# Reshaping a nanobody against a Bacillota peptidase domain

The target, a Peptidase S8/S53 domain-containing protein from Bacillota (possibly one domain of it): MKKIKIGIIDGYYRNDEEKNIITVNNSKIQNINNFHTKIILDLIKNKLGDSCERNIEFVILPILNLNNFGELRDLYWALEKCLLMDVDIINVSLGTNRVIKNKIIDKLIGELKKKGC

The starting nanobody: QVQLVESGGGLVQAGGSLRLSCAASGYTDSIEYMGWFRQAPGKEREGVAAMNLIRGSTLYADSVKGRFTISRDKGKNTVYLQMDSLKPEDTATYYCAAVLVYPGGLIEFQWGQGTQVTVSS

A model of the two together, with the target as the first chain:
């Protein structure tokens, strides 16, 4: 079965012990693990369950600094990267206390559940 | 529409302990995580600890593992941060955070106003 790619547009995160995580380089963002991003990954993994996670590859697209601020132009950069890398599902976080509606993620999460996820 | 109220900050000598509390009120049905971030003057805000309020699992920053413990009251949206073996490097403003997950998968982080922790040598 082809792995499903989930784009995590958030802060920087890398863990070499997790082979299902790919981190895209963004020279504007320090390569220091962002706790906000760690929470987002934990949240998504808990929603999907362990068996579903084996079929998933996370693509980390860092746009938030360690204070969790990001710029709109960096969001466009991240979305273009998602298209080029054939990312199936996008989770987007912009700045602290900002709410971003992402109806595309609802549709794709439903498709994951149909595939045994 | 969610209010976060921190308490328990103060001045303590190195090696000492403090316990922070954060109570969430208002529209709390969407809260799935609560936790703590901190920021020292001239430094970037960093995460400290978080708890998944549905599953009870915890996340810690490496710098505080073994010294800090996040916990909660059963059935309440109140979390605590027990801080033991405090070091001067732990001096910072500590912010409670709540992670709200709405229908449709929308995620929102909210912060409280912060409480000061000062660890003297």
């Amino acid at each position: 079965m082809k792995k499903i790619k989930i784009g995590i547009i958030d802060g920087y995160y890398r863990n070499d012990e997790e082979k299902n995580i790919i981190t895209v380089n963004n020279s504007k963002i320090q390569n220091i693990n962002n706790f906000h991003t760690k929470i987002i990954l934990d949240l998504i993994k808990n929603k999907l369950g362990d068996s579903c996670e084996r079929n998933i590859e996370f693509v980390i697209l860092p746009i938030l600094n360690l204070n969790n601020f990001g710029e709109l132009r960096d969001l466009y950069w991240a979305l273009e990267k998602c298209l080029l890398m054939d990312v199936d599902i996008i989770n987007v976080s912009l700045g602290t206390n900002r709410v971003i509606k992402n109806k595309i993620i609802d549709k794709l999460i439903g498709e994951l559940k149909k595939k045994g996820c | 529409q969610v209010q976060l109220v921190e308490s328990g900050g103060g001045l303590v000598q190195a090696g000492g302990s403090l316990r922070l509390s954060c109570a969430a009120s208002g529209y709390t049905d969407s809260i799935e995580y609560m936790g703590w971030f901190r920021q020292a003057p001239g430094k970037e805000r960093e995460g400290v600890a978080a708890m998944n309020l549905i599953r009870g699992s915890t996340l810690y920053a490496d710098s505080v593992k073994g010294r800090f413990t996040i916990s909660r009251d059963k059935g309440k949206n109140t979390v605590y941060l027990q801080m033991d073996s405090l070091k001067p490097e732990d001096t910072a403003t500590y912010y409670c955070a709540a992670v709200l997950v709405y229908p449709g998968g929308l995620i929102e982080f909210q912060w409280g106003q912060g409480t000061q922790v000062t660890v003297s040598s």

The site centres on a helical stretch of the target, where hydrophobic F35, I39 and L43 lie among charged and polar K38, D42, N46 and K47. A target loop around V99 lies nearby. The nanobody starts out meeting this surface with all three CDR loops and some framework residues.

Every structure and outcome here is computed, and no affinity has been measured. Residues are numbered sequentially along each chain, not by an antibody scheme. Each design applies swaps to the nanobody and is compared with the running best, initially the starting sequence.

## Design 1

Are V101->M and G104->N an upgrade over the running best for predicted binding? No, they are a downgrade.

In CDR3, V101 rests against target L43, and the longer methionine also reaches target K47 and I105. G104 has no steady partner, while asparagine grazes target D106. The added contacts do not explain the decline.

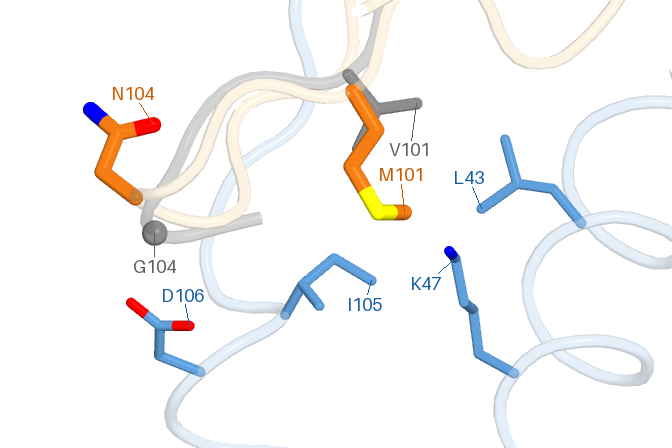
V101->M and G104->N near target L43, K47, I105 and D106, with old side chains gray, new ones orange and target residues blue. Here and below, any dashes link polar atoms that lie close in one sampled model; the text goes by what most predictions agree on, which may be fewer bonds.

## Design 2

Before Y33->M, S57->T, I107->L and Q110->T go on the order sheet, do they hurt predicted binding? Yes, it suffers badly.

The variant cannot be placed with confidence. In the running best, CDR1's Y33 lies across target I39, D42 and L43 and hydrogen-bonds to D42, N46 and the L43 backbone. Methionine lacks its hydroxyl. CDR3's I107 meets target I40 and L43, whereas S57 and Q110 touch little or nothing. No single swap can be blamed.

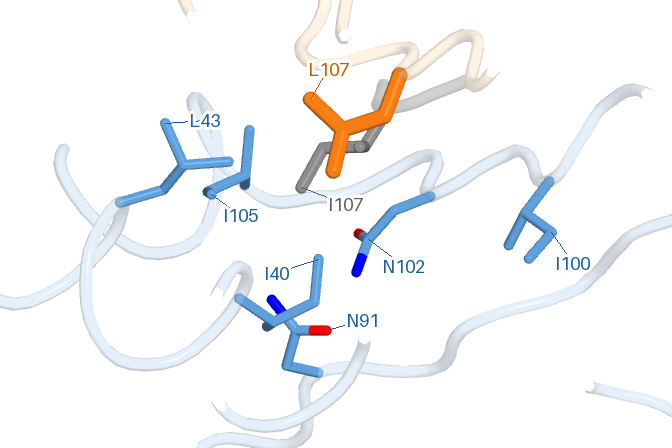
I107->L with target I40, L43, I100 and I105.

## Design 3

Do I107->V and F109->I favour or disfavour predicted binding? They strongly disfavour it.

No reliable pose emerges. Both swaps shrink hydrophobic CDR3 side chains: I107 covers target I40 and L43, and F109 covers H36, I39 and I40. Trimming both may leave this patch poorly filled.

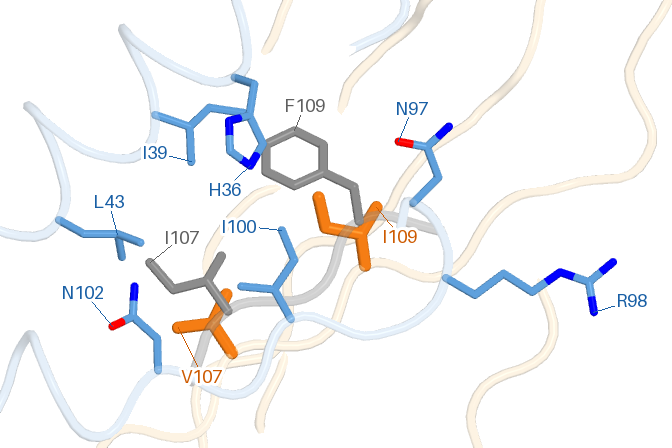
I107->V and F109->I with target H36, I39 and L43.

## Design 4

If E32->I and F109->G were adopted, would they be worth keeping? No, predicted binding declines sharply.

Isoleucine cannot form the salt bridge from CDR1's E32 to target K47, and glycine removes the ring lying against target H36, I39 and I40. Either could contribute, and the complex is too uncertain to tell.

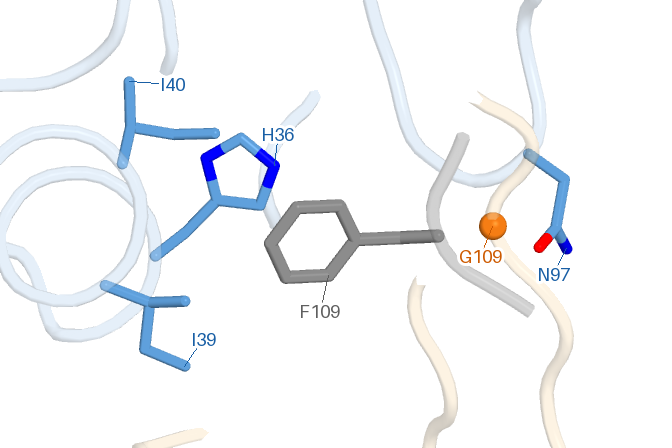
F109->G laid onto the earlier pose, with target H36, I39 and I40.

## Design 5

Any predicted binding penalty from N52->I and F109->R? Yes, a heavy one.

CDR2's N52 only brushes target D42 and N46, polar neighbours to which isoleucine offers no hydrogen bond. Arginine brings a long, charged side chain to F109's largely hydrophobic patch. These are possible mismatches only, since no dependable pose results.

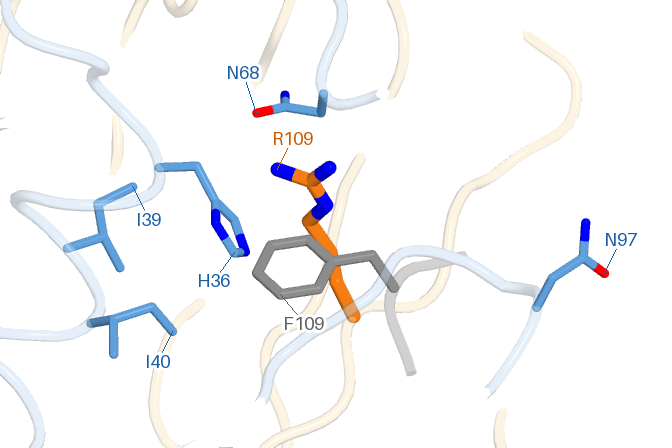
F109->R with target H36, I39 and I40.

## Design 6

How does the variant with E32->N and S57->F compare with the running best in predicted affinity? It falls far short.

Asparagine removes the charge that pairs with target K47. In CDR2, phenylalanine puts a large ring where serine skims target D42 and N46, which may crowd that polar surface. The variant's placement is unresolved.

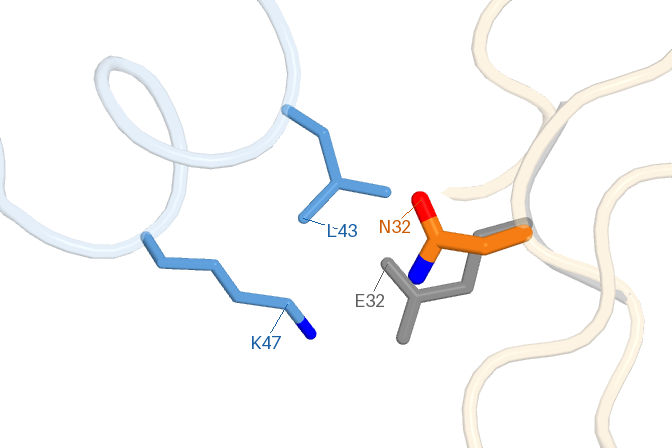
E32->N laid onto the earlier pose, with target L43 and K47.

## Design 7

Are L106->D and F109->T an upgrade for predicted binding? Yes, and both carry forward in the new running best.

CDR3's L106 simply leans on target K101. Aspartate keeps that contact, adds N102 and hydrogen-bonds to the backbone of target N102 and K103. Threonine gives up F109's contacts with target I39 and I40 but hydrogen-bonds to H36, which framework F37 now also touches.

These polar contacts plausibly outweigh the losses, which include the hydrogen bonds from the nanobody's Y33 to target L43 and N46. The ring at 109 is therefore dispensable, at least alongside L106->D.

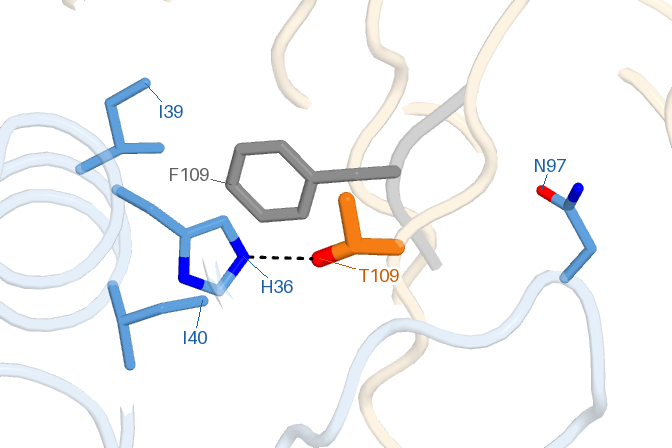
F109->T with target H36, I39 and I40.

## Design 8

Before Y33->E, I54->V, Y102->R and E108->I are ordered, do they hurt predicted binding? No, they actually help, and all four join the running best.

Glutamate at 33 keeps tyrosine's contacts with target I39 and D42 and forms a salt bridge with K38, though it sits close to D42's like charge. In CDR2, V54 meets target N46, where isoleucine had no steady partner. In CDR3, position 102 has no steady contact before or after, and I108 loosens glutamate's contact with target V99.

The pose also shifts. The nanobody's E32 trades its K47 salt bridge for contact with target L43 and a hydrogen bond to N46, while N52 settles against target D42. The gain may come from this overall reseating.

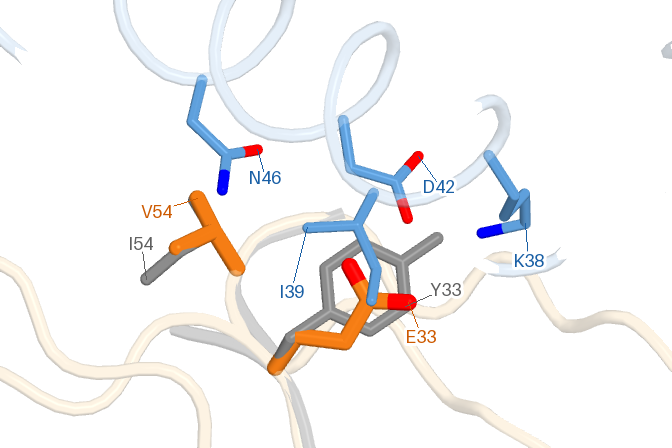
Y33->E and I54->V with target K38, I39, D42 and N46, the old binder laid onto the new pose.

## Design 9

Do R55->E and L59->F favour or disfavour predicted binding? They disfavour it heavily.

No credible pose is found. In the running best, CDR2's R55 forms a salt bridge with target E53 and hydrogen-bonds to the backbone of K45 and L48. Glutamate would lose those bonds and face a like charge. L59 nestles among target Y13, N33, F35 and K38, where a ring may fit poorly.

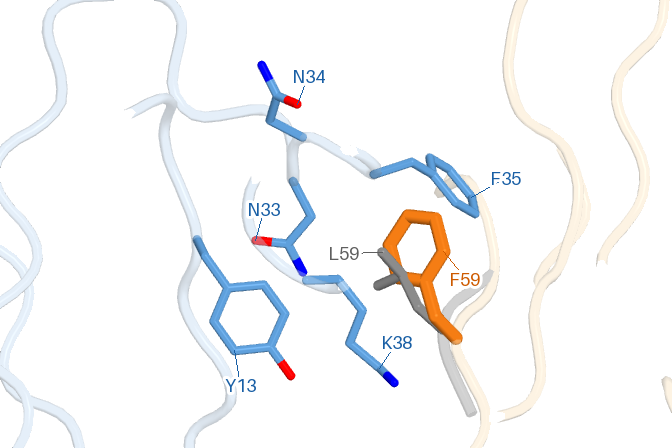
L59->F laid onto the earlier pose, with target Y13, N33, F35 and K38.

## Design 10

Would E33->V, R55->D, V101->K and D106->N be worth keeping? No, predicted binding drops steeply.

Valine cannot pair with target K38, and aspartate at 55 again offers an acid to target E53. The other swaps alter charge where V101 grazes target L43 and N102, and where the nanobody's D106 now touches target V99. Without a trustworthy pose, the repeated charge reversal is only a suspect.

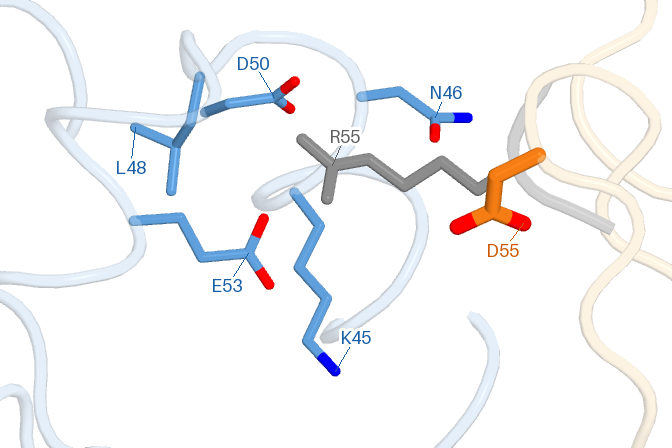
R55->D laid onto the earlier pose, with target K45, L48 and E53.

## Design 11

Any predicted binding penalty from E33->Y and S57->F? Yes, a large one.

The restored tyrosine touches target I39 and L43 but loses the K38 salt bridge. Phenylalanine abandons S57's hydrogen bond to the same lysine and rests on target N46. The pose moves, and the nanobody's E32 and N52 lose their hydrogen bonds to N46. Disruption of this polar network is a likely cost.

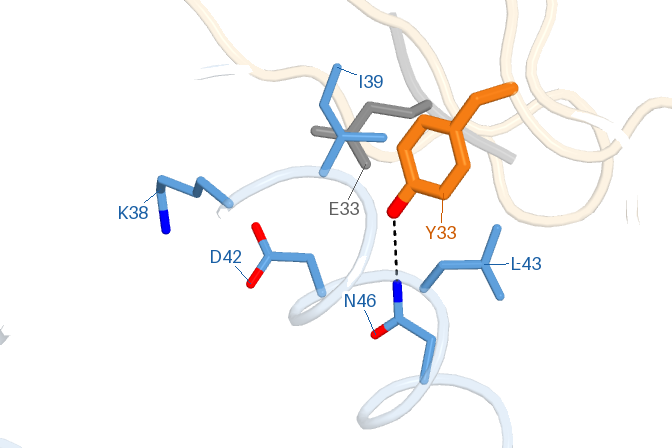
E33->Y with target K38, I39, D42 and L43.

## Design 12

How does the variant with T58->Y and L59->Q compare in predicted affinity? It falls well below the running best.

CDR2's T58 only skims target K38, and tyrosine adds considerable bulk there. Glutamine puts a polar amide where leucine meets target Y13 and F35, possibly weakening a hydrophobic contact. The model settles on no clear arrangement.

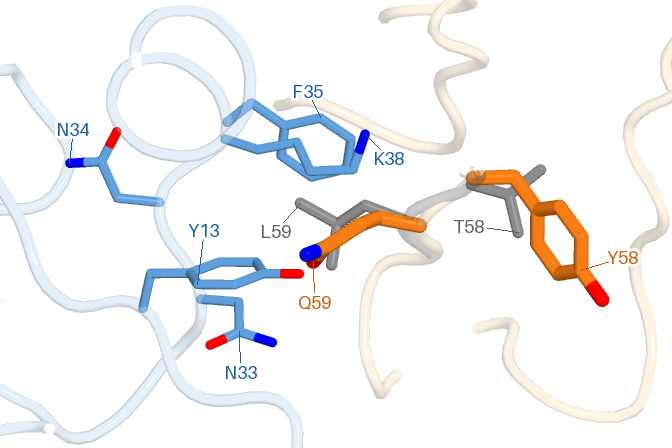
L59->Q and T58->Y laid onto the earlier pose, with target Y13, F35 and K38.

## Design 13

Are N52->H and L59->Q an upgrade for predicted binding? No, they are a major downgrade.

N52 lies against target D42 and hydrogen-bonds to N46, a geometry histidine may not reproduce. Glutamine again replaces leucine beside target F35, and again the pose is uncertain. The repetition casts suspicion on L59->Q without isolating it.

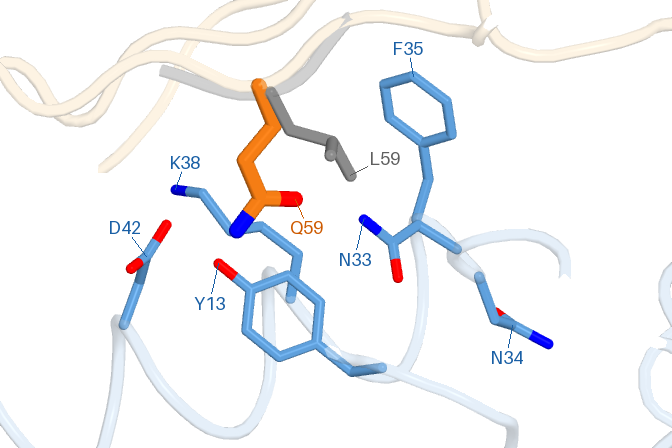
L59->Q laid onto the earlier pose, with target Y13, N33, F35 and K38.

## Design 14

Before L59->Y and T109->E are ordered, do they hurt predicted binding? Yes, severely.

T109 now just brushes target R98, so an acid there looks chemically reasonable, yet no convincing complex forms. Rings and an amide at 59 have all appeared in poorer designs, suggesting that the spot beside target F35 prefers leucine's size and hydrophobicity.

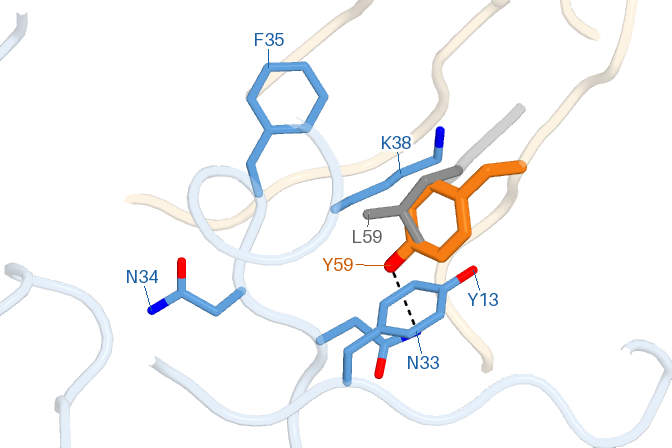
L59->Y with target Y13, N33, F35 and K38.

## Design 15

Do V54->Y, S57->F, T58->L and G105->Y favour or disfavour predicted binding? They disfavour it by a wide margin.

Y54 has less contact with target N46 than valine does. F57 replaces serine's hydroxyl with a ring against target D42 and K45, though its backbone bonds to K38. Position 58 still only grazes that lysine. In CDR3, Y105 gains target K47, I105 and D106 but loses glycine's backbone hydrogen bond to N102.

The nanobody's R55 also loses contact with target K45 and L48. The extra bulk seems to displace better contacts than it adds.

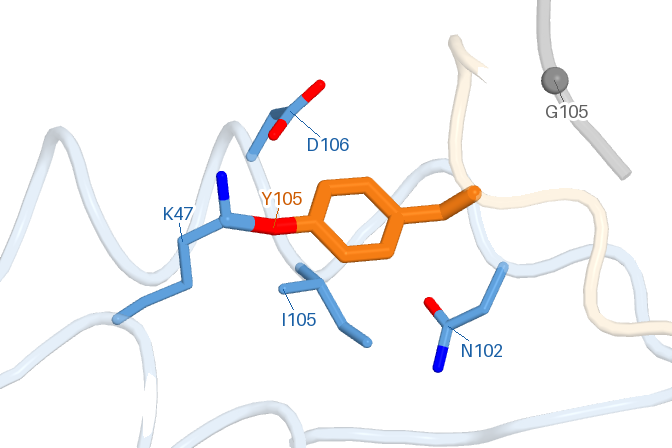
G105->Y with target K47, N102, I105 and D106, the old binder laid onto the new pose.

## Design 16

Would E32->H and D106->L be worth keeping? No, predicted binding declines greatly.

Histidine may not preserve E32's fit against target L43 or its hydrogen bond to N46. Leucine might seem suited to target V99, which the nanobody's D106 touches, so that contact does not explain the result. Both swaps remove negative charge, and the pose becomes unreliable.

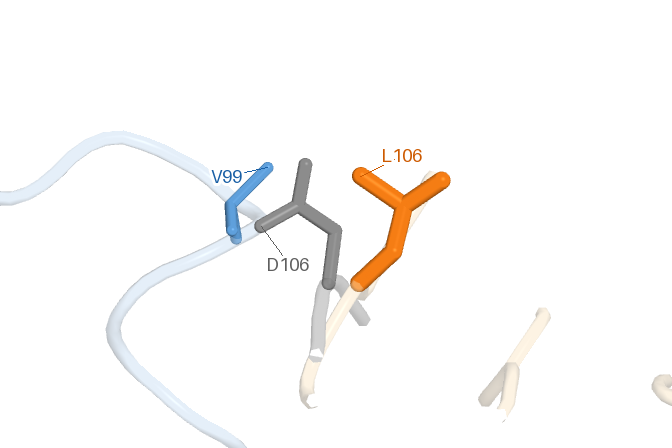
D106->L beside target V99.

## Design 17

Any predicted binding penalty from E32->S, E33->Y, V101->D and G105->S? Yes, a steep one.

D101 gains a salt bridge with target K47, and Y33 lies across target I39, D42 and L43. However, short S32 loses the hydrogen bond to target N46, Y33 loses the K38 salt bridge, and S105 loses the backbone bond to N102. As the pose shifts, the nanobody's N52 and V54 also leave N46. The new salt bridge apparently cannot compensate.

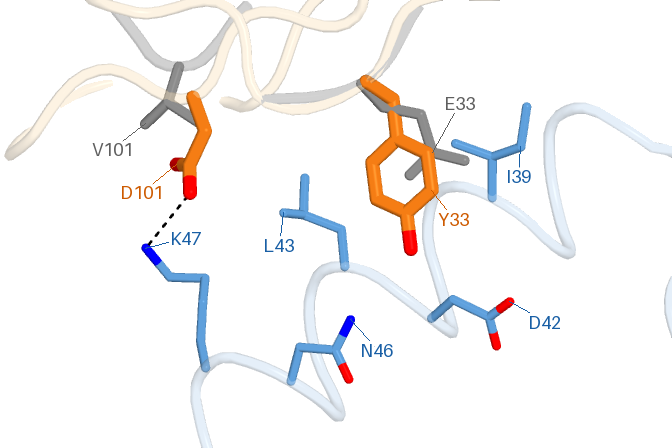
E33->Y and V101->D with target I39, D42, L43 and K47, the old binder laid onto the new pose.

## Design 18

How does the variant with I108->D and T109->D compare in predicted affinity? It outperforms the running best and replaces it.

Before the swaps, I108 grazes target V99 and T109 grazes target R98. Now D108 forms a salt bridge with R98 and D109 rests against V99, while the nanobody's own V99 gains contact with target L43. Matching the loop's positive charge plausibly helps, although neither swap is tested alone. The gain comes despite losing, among other contacts, the salt bridge from the nanobody's E33 to target K38.

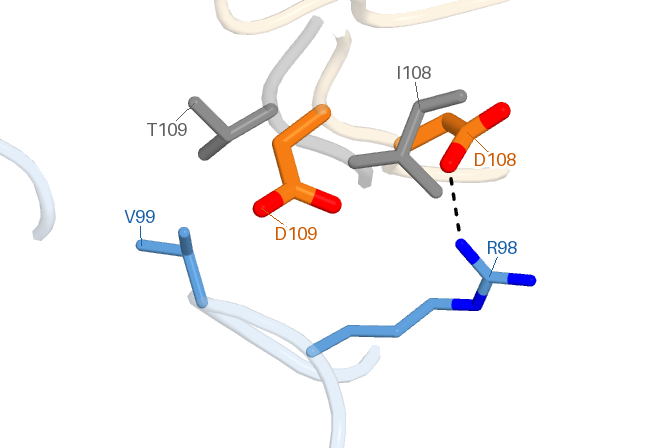
I108->D and T109->D with target R98 and V99.

## The overall best and what the target wants

Design 18 is the overall best: QVQLVESGGGLVQAGGSLRLSCAASGYTDSIEEMGWFRQAPGKEREGVAAMNLVRGSTLYADSVKGRFTISRDKGKNTVYLQMDSLKPEDTATYYCAAVLVRPGGDIDDQWGQGTQVTVSS

Relative to the start, it carries Y33->E, I54->V, Y102->R, L106->D, E108->D and F109->D. Its predicted binding is far better, and its modelled interface is moderately confident.

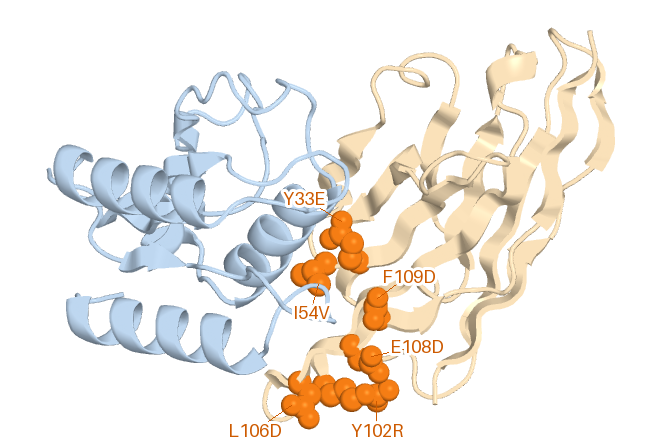
The final complex, with the target pale blue, the nanobody pale orange and side chains that differ from the start as orange spheres.

Because swaps always come in groups, preferences at single positions are inferences. The predictions favour hydrophobic cover along the target helix: the nanobody's F37, A50 and L59 against target F35, its V99 against I39 and L43, and its I107 against L43.

Around that cover, they favour well-placed polar groups. The nanobody's E32 and N52 hydrogen-bond to target N46, small S57 bonds to K38, and positively charged R55 reaches E53 and the nearby backbone. In CDR3, G105 bonds through its backbone to target N102, and acidic D108 pairs with R98. Acids at nanobody positions 33, 106 and 109 belong to the favoured combination, though none forms a final salt bridge.

The predictions disfavour designs with an acid at nanobody position 55, rings at 57 or 59, glutamine at 59, or a replacement for E32. They also warn against gaining contacts through bulk at the expense of the hydrogen bonds around target K38, N46 and N102.